Mutational analysis of a minibinder against a YokE-like PH domain

The starting design is a helical minibinder of 65 residues, set against a YokE-like PH domain-containing protein from Entomoplasmataceae. All structures and binding effects described here are inferred by computation, not observed experimentally.

Target sequence: MSLVNTKEYKYLEKLLFENETIKASIVGEIESIAYLVAFTQSRLFLVKKQIDIFVEVQQFGLEEIFDIKINFVGDIFDVVLYVKDKPIIKIDYLEANISKDFSKKLFEAINLWINNI

Starting design: DWDFEFVLPLLHKVLDSEDPDAALQEAMELVRERARENGEDPEESARRFERMVEVMRRRRAEALA

The binder uses its N-terminal loop and helices 1 and 3 to cover a target helix and a neighbouring strand. Binder W2, F4, V7, L8, L11 and M52 gather around target F107, while binder H12 hydrogen-bonds to target D67 and the backbone of I68. Further along helix 3, binder M56, R59, R60 and A63 surround target F66. Each design is compared with the current lead, initially this sequence, and all mutations are in the binder.

1. V7E and M56E replace helix 1 and helix 3 residues that touch target F107 and F66, respectively. The design ranks worse and is set aside. It cannot be placed reliably on the target. Burying carboxylates against aromatic rings is probably costly, although the two effects cannot be separated.

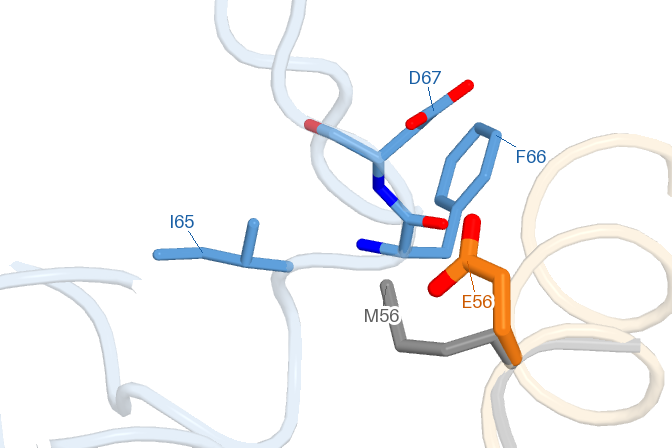
M56E, laid onto the earlier design's pose near target I65, F66 and D67, with the old side chain gray, the new one orange and target residues blue. Each close-up shows one of several predicted models, with close polar atoms joined by dashes; the description keeps to bonds found in a majority of the models.

2. L11F exchanges a helix 1 leucine that rests against target F107. Predicted affinity increases, and this design becomes the current lead. F11 keeps that contact, while binder M52 now reaches target I110 and binder M56 reaches I65 and I110. The larger ring may help seat the neighbouring hydrophobic side chains.

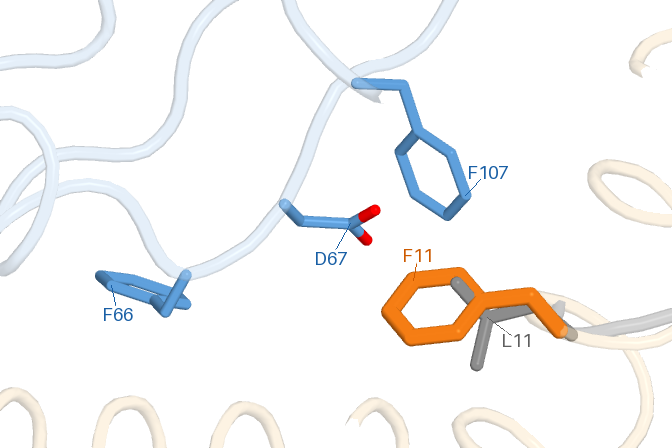
L11F with target F66, D67 and F107.

3. R47N and R59E both lie in helix 3. R47 has no lasting contact with the target, whereas R59 hydrogen-bonds to the backbone of target L62, E63 and I65 and lies against E63 and F66. The pair is predicted to be severely damaging and is discarded. No dependable binding arrangement emerges. R59E is the likelier cause, since glutamate cannot donate those hydrogen bonds and brings negative charge near target E63.

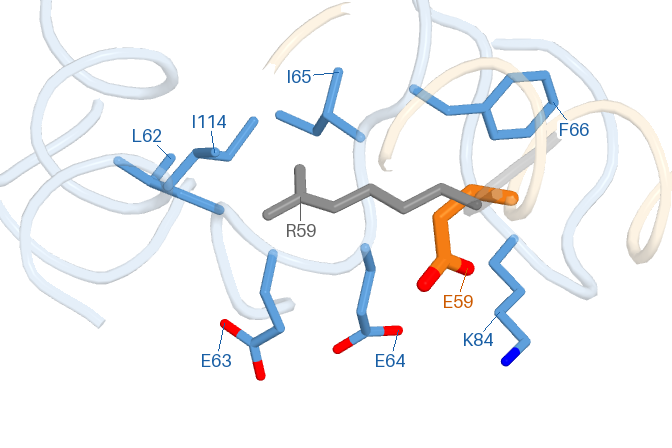
R59E with target L62 to F66, K84 and I114.

4. L15F changes a helix 1 residue that only grazes target F66 and D67, while R59F replaces the same hydrogen-bonding arginine. This design is expected to be a much weaker binder and is dropped. Its placement is uncertain. A phenyl ring cannot hydrogen-bond to the target backbone as arginine does, though L15F may also contribute.

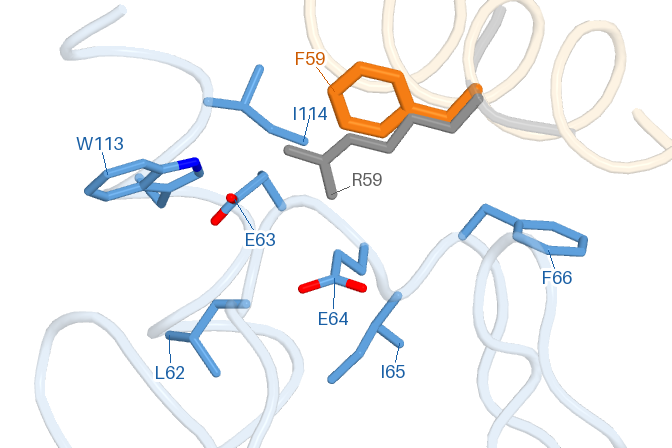
R59F with target L62 to F66, W113 and I114.

5. E62F replaces a glutamate near the end of helix 3 that brushes target K84. The mutation is predicted to be harmful, so E62 stays. The ring finds no stable partner on the target, and a favorable attraction to the lysine is probably lost.

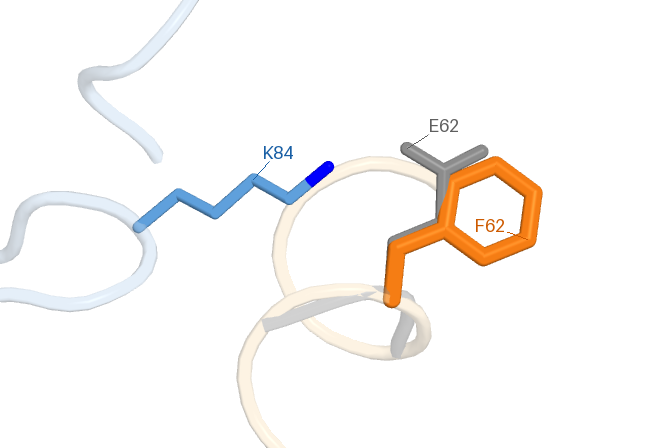
E62F with target K84.

6. M56K alters the methionine nestled against target I65, F66 and I110. Predicted affinity decreases sharply, and the current lead stands. The complex is no longer modelled with confidence. Together with design 1, this suggests that the hydrophobic site accommodates neither sign of charge.

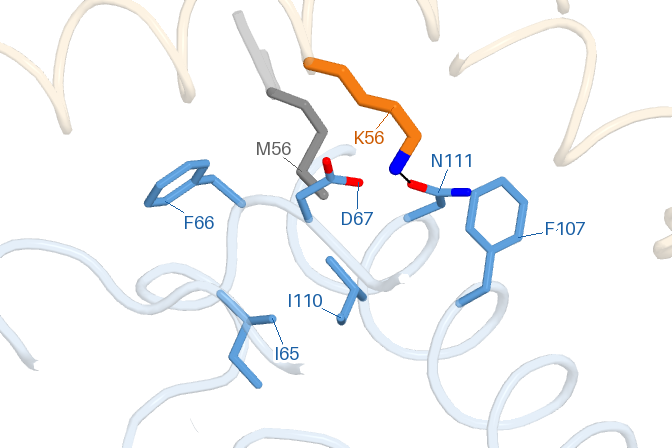
M56K with target I65, F66, D67, F107, I110 and N111.

7. M52F replaces the helix 3 methionine touching target F107, I110 and N111. It is predicted to be advantageous and is carried forward. F52 keeps these partners and adds I114, which binder M56 now also touches, while binder R48 gains a backbone hydrogen bond with target N115. A broad, rigid ring probably fills this surface better than a flexible chain.

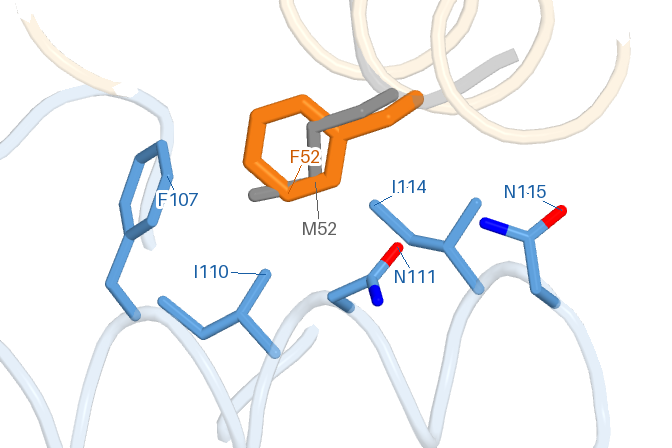
M52F with target F107, I110, N111, I114 and N115.

8. L15I changes the branching of a residue that now only skims target D67. It is predicted to be harmless but brings no gain, so L15 remains. Isoleucine makes the same marginal contact, as might be expected at the rim of an interface, and binder V7 slips away from target F107.

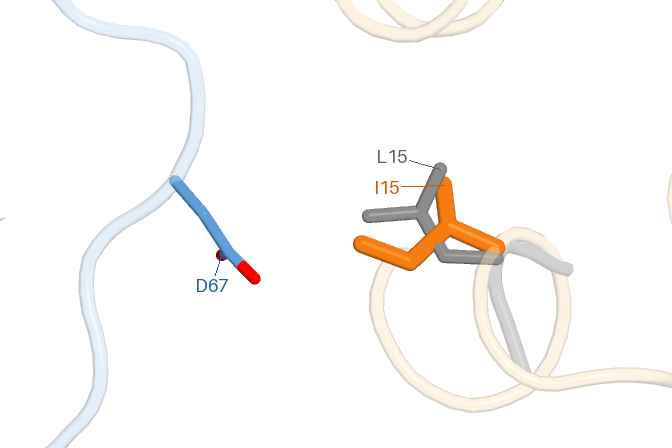
L15I with target D67.

9. R47K and R51F alter helix 3, where R47 makes no persistent target contact and R51 lies against target I114 and hydrogen-bonds to its backbone. The design ranks worse and is not kept. F51 still touches I114 but loses the hydrogen bond, a plausible though not isolated cause. Helix 1 contacts also rearrange, and binder W2 and V7 lose target F107.

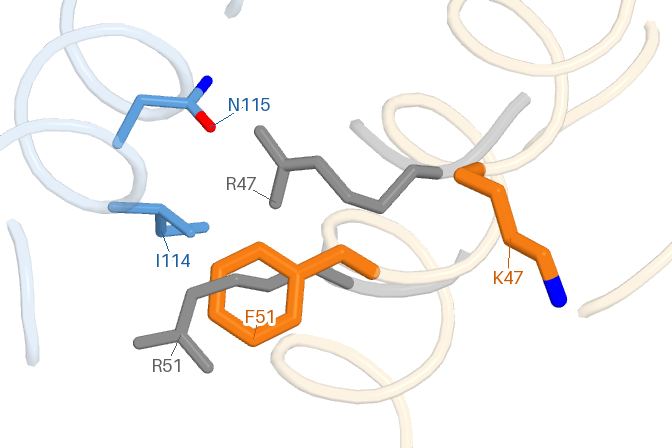
R51F and R47K with target I114 and N115.

10. F52Y adds a hydroxyl to the ring that meets target F107, I110, N111 and I114. Predicted affinity decreases, and phenylalanine is retained. Tyrosine touches the same residues, although binder R59 loses contact with target I114. The contacts say little about why, but the hydroxyl may be poorly accommodated in these largely nonpolar surroundings.

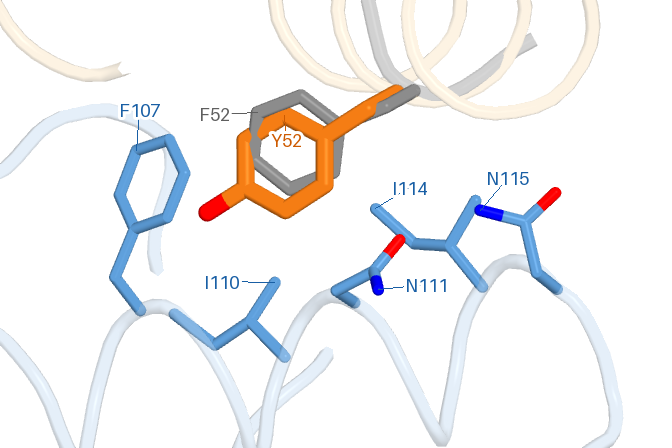
F52Y with target F107, I110, N111, I114 and N115.

11. W2F shrinks the aromatic residue in the N-terminal loop, which lies over target F107, E108 and N111. The mutation is predicted to be helpful and joins the current lead. F2 has the same partners, so the contacts do not explain the gain, though the smaller ring may fit more easily.

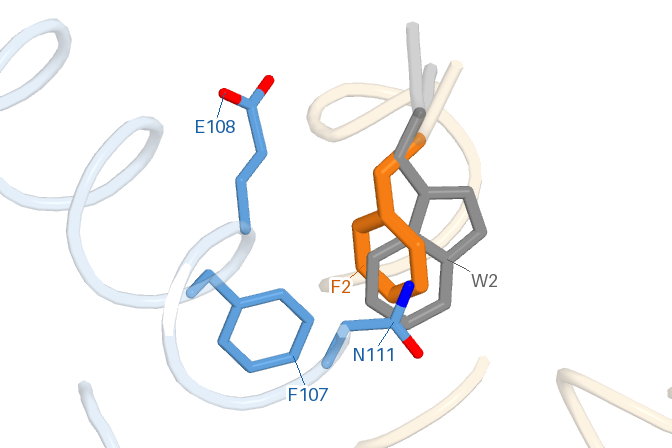
W2F with target F107, E108 and N111.

12. F4M replaces the helix 1 ring set among target I70, S103, K104 and F107. The result is expected to be a weaker binder and is rejected. M4 keeps K104 and F107 and picks up E108, but leaves I70 and S103, while binder F2 loses F107 and E108. The ring appears to bridge the target's strand and helix while positioning the binder's N-terminus.

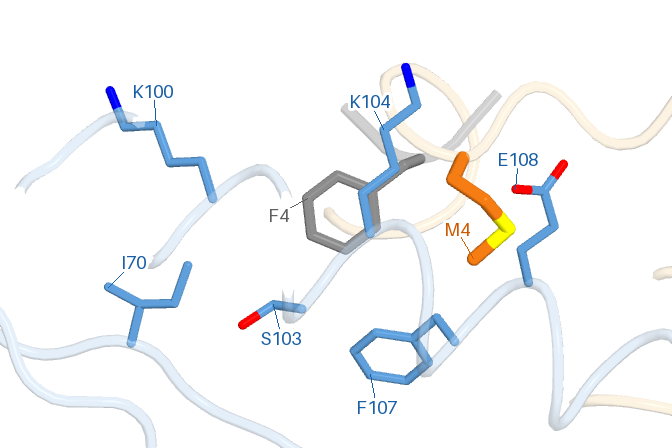
F4M with target I70, K100, S103, K104, F107 and E108.

13. V7Q replaces a valine touching target F107, and P20F changes a helix 2 proline with no regular target contact. The combination ranks better and is adopted. Q7 lightly touches F107 and N111, and F20 stays off the interface. Binder R48 gains target I117, and binder M56 regains I65. The benefit may be indirect and cannot be assigned to either mutation.

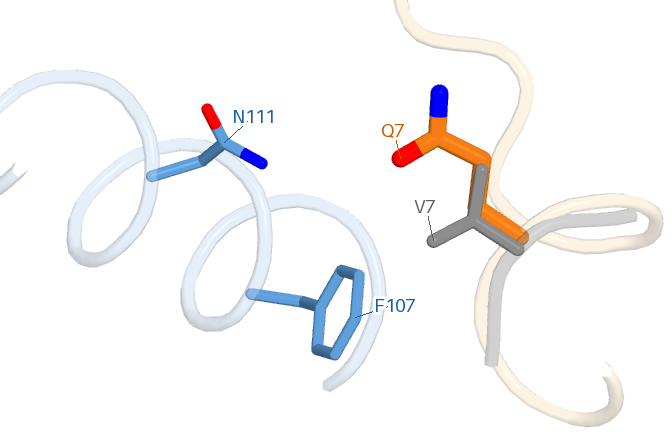
V7Q with target F107 and N111.

14. F11I substitutes a beta-branched side chain for the ring beside target F107. It is predicted to be very harmful, and F11 is kept. I11 no longer holds contact with the target, and binder F4, R48 and M56 lose target I70, I117 and I65, respectively. A new salt bridge between binder R60 and target D67 evidently does not compensate. As in design 2, bulk here seems to support the surrounding packing.

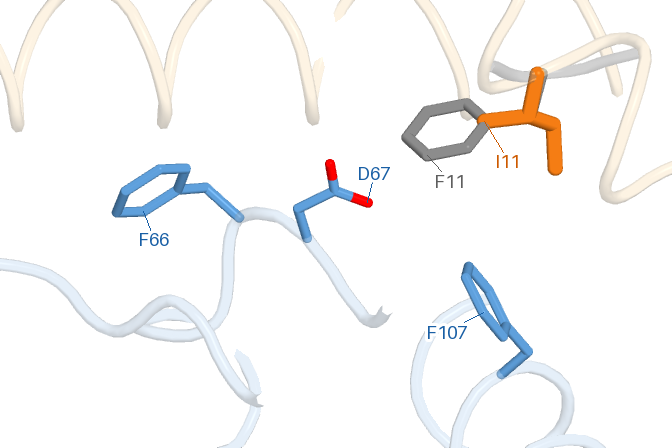
F11I with target F66, D67 and F107.

15. Q7N shortens the glutamine that skirts target F107 and N111, while F52W enlarges the ring against F107, I110, N111 and I114. This design ranks far worse and is abandoned. N7 falls out of contact, W52 loses I110 and I114, and binder F2 and F4 also lose partners. Tryptophan may be too large for the site, but the effect of Q7N is not separable.

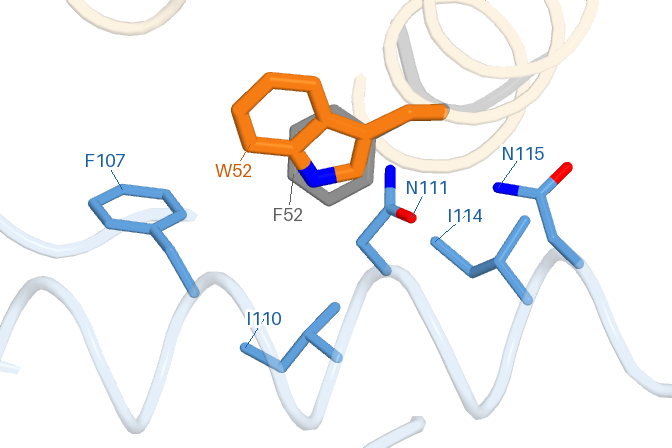
F52W with target F107, I110, N111, I114 and N115.

16. F6L in helix 1 and E40R in a loop change residues with no sustained target contact. Predicted affinity increases, and both are carried forward. Neither new side chain engages the target, while binder Q7 settles against target F107 and binder F11 loses that contact. These shifts do not explain the gain, which might involve the binder's fold or overall charge.

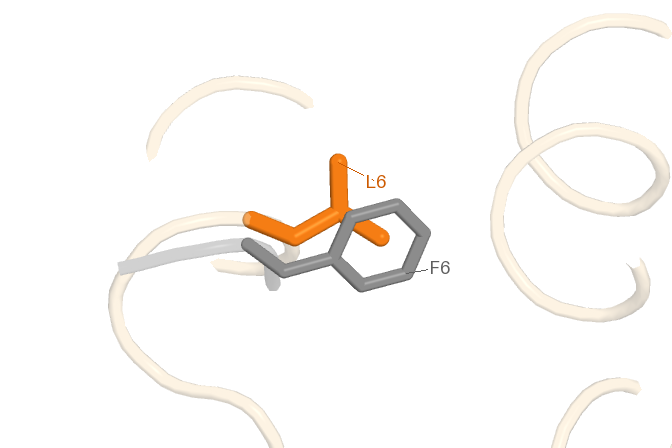
F6L, with no target residue close enough to be drawn.

Design 16 is the best overall. It carries W2F, F6L, V7Q, L11F, P20F, E40R and M52F, ranks far better than the starting design, and has a confidently predicted interface.

Final design: DFDFELQLPLFHKVLDSEDFDAALQEAMELVRERARENGRDPEESARRFERFVEVMRRRRAEALA

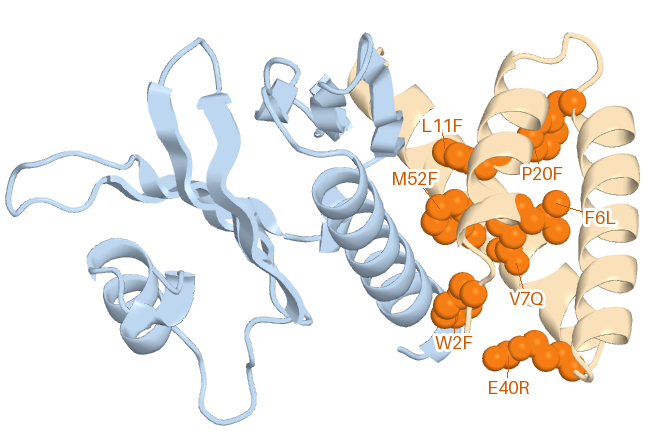
The final complex, with the target pale blue, the binder pale orange and side chains that differ from the start as orange spheres.

The predictions favor a binder that covers the target's hydrophobic surface around F107, I110, I114 and F66. Phenylalanine is preferred at binder positions 2, 4 and 52, with methionine at 56 to span target I65, F66, I110 and I114. Phenylalanine is also favored at 11, where it may act by supporting its neighbours, since its direct contact does not persist in the final model.

Around this core, the models favor polar partners: binder R59 for the target backbone at L62, E63 and I65, and binder E62, which finally forms a salt bridge with target K84. Binder H12 maintains its hydrogen bonds to target D67 and I68, although it is never varied. The predictions argue against charge at 56, methionine at 4, isoleucine at 11, tyrosine at 52 and phenylalanine at 62. Less certainly, because these mutations occur only in pairs, they also disfavor tryptophan at 52 and the loss of arginine at 51 or 59.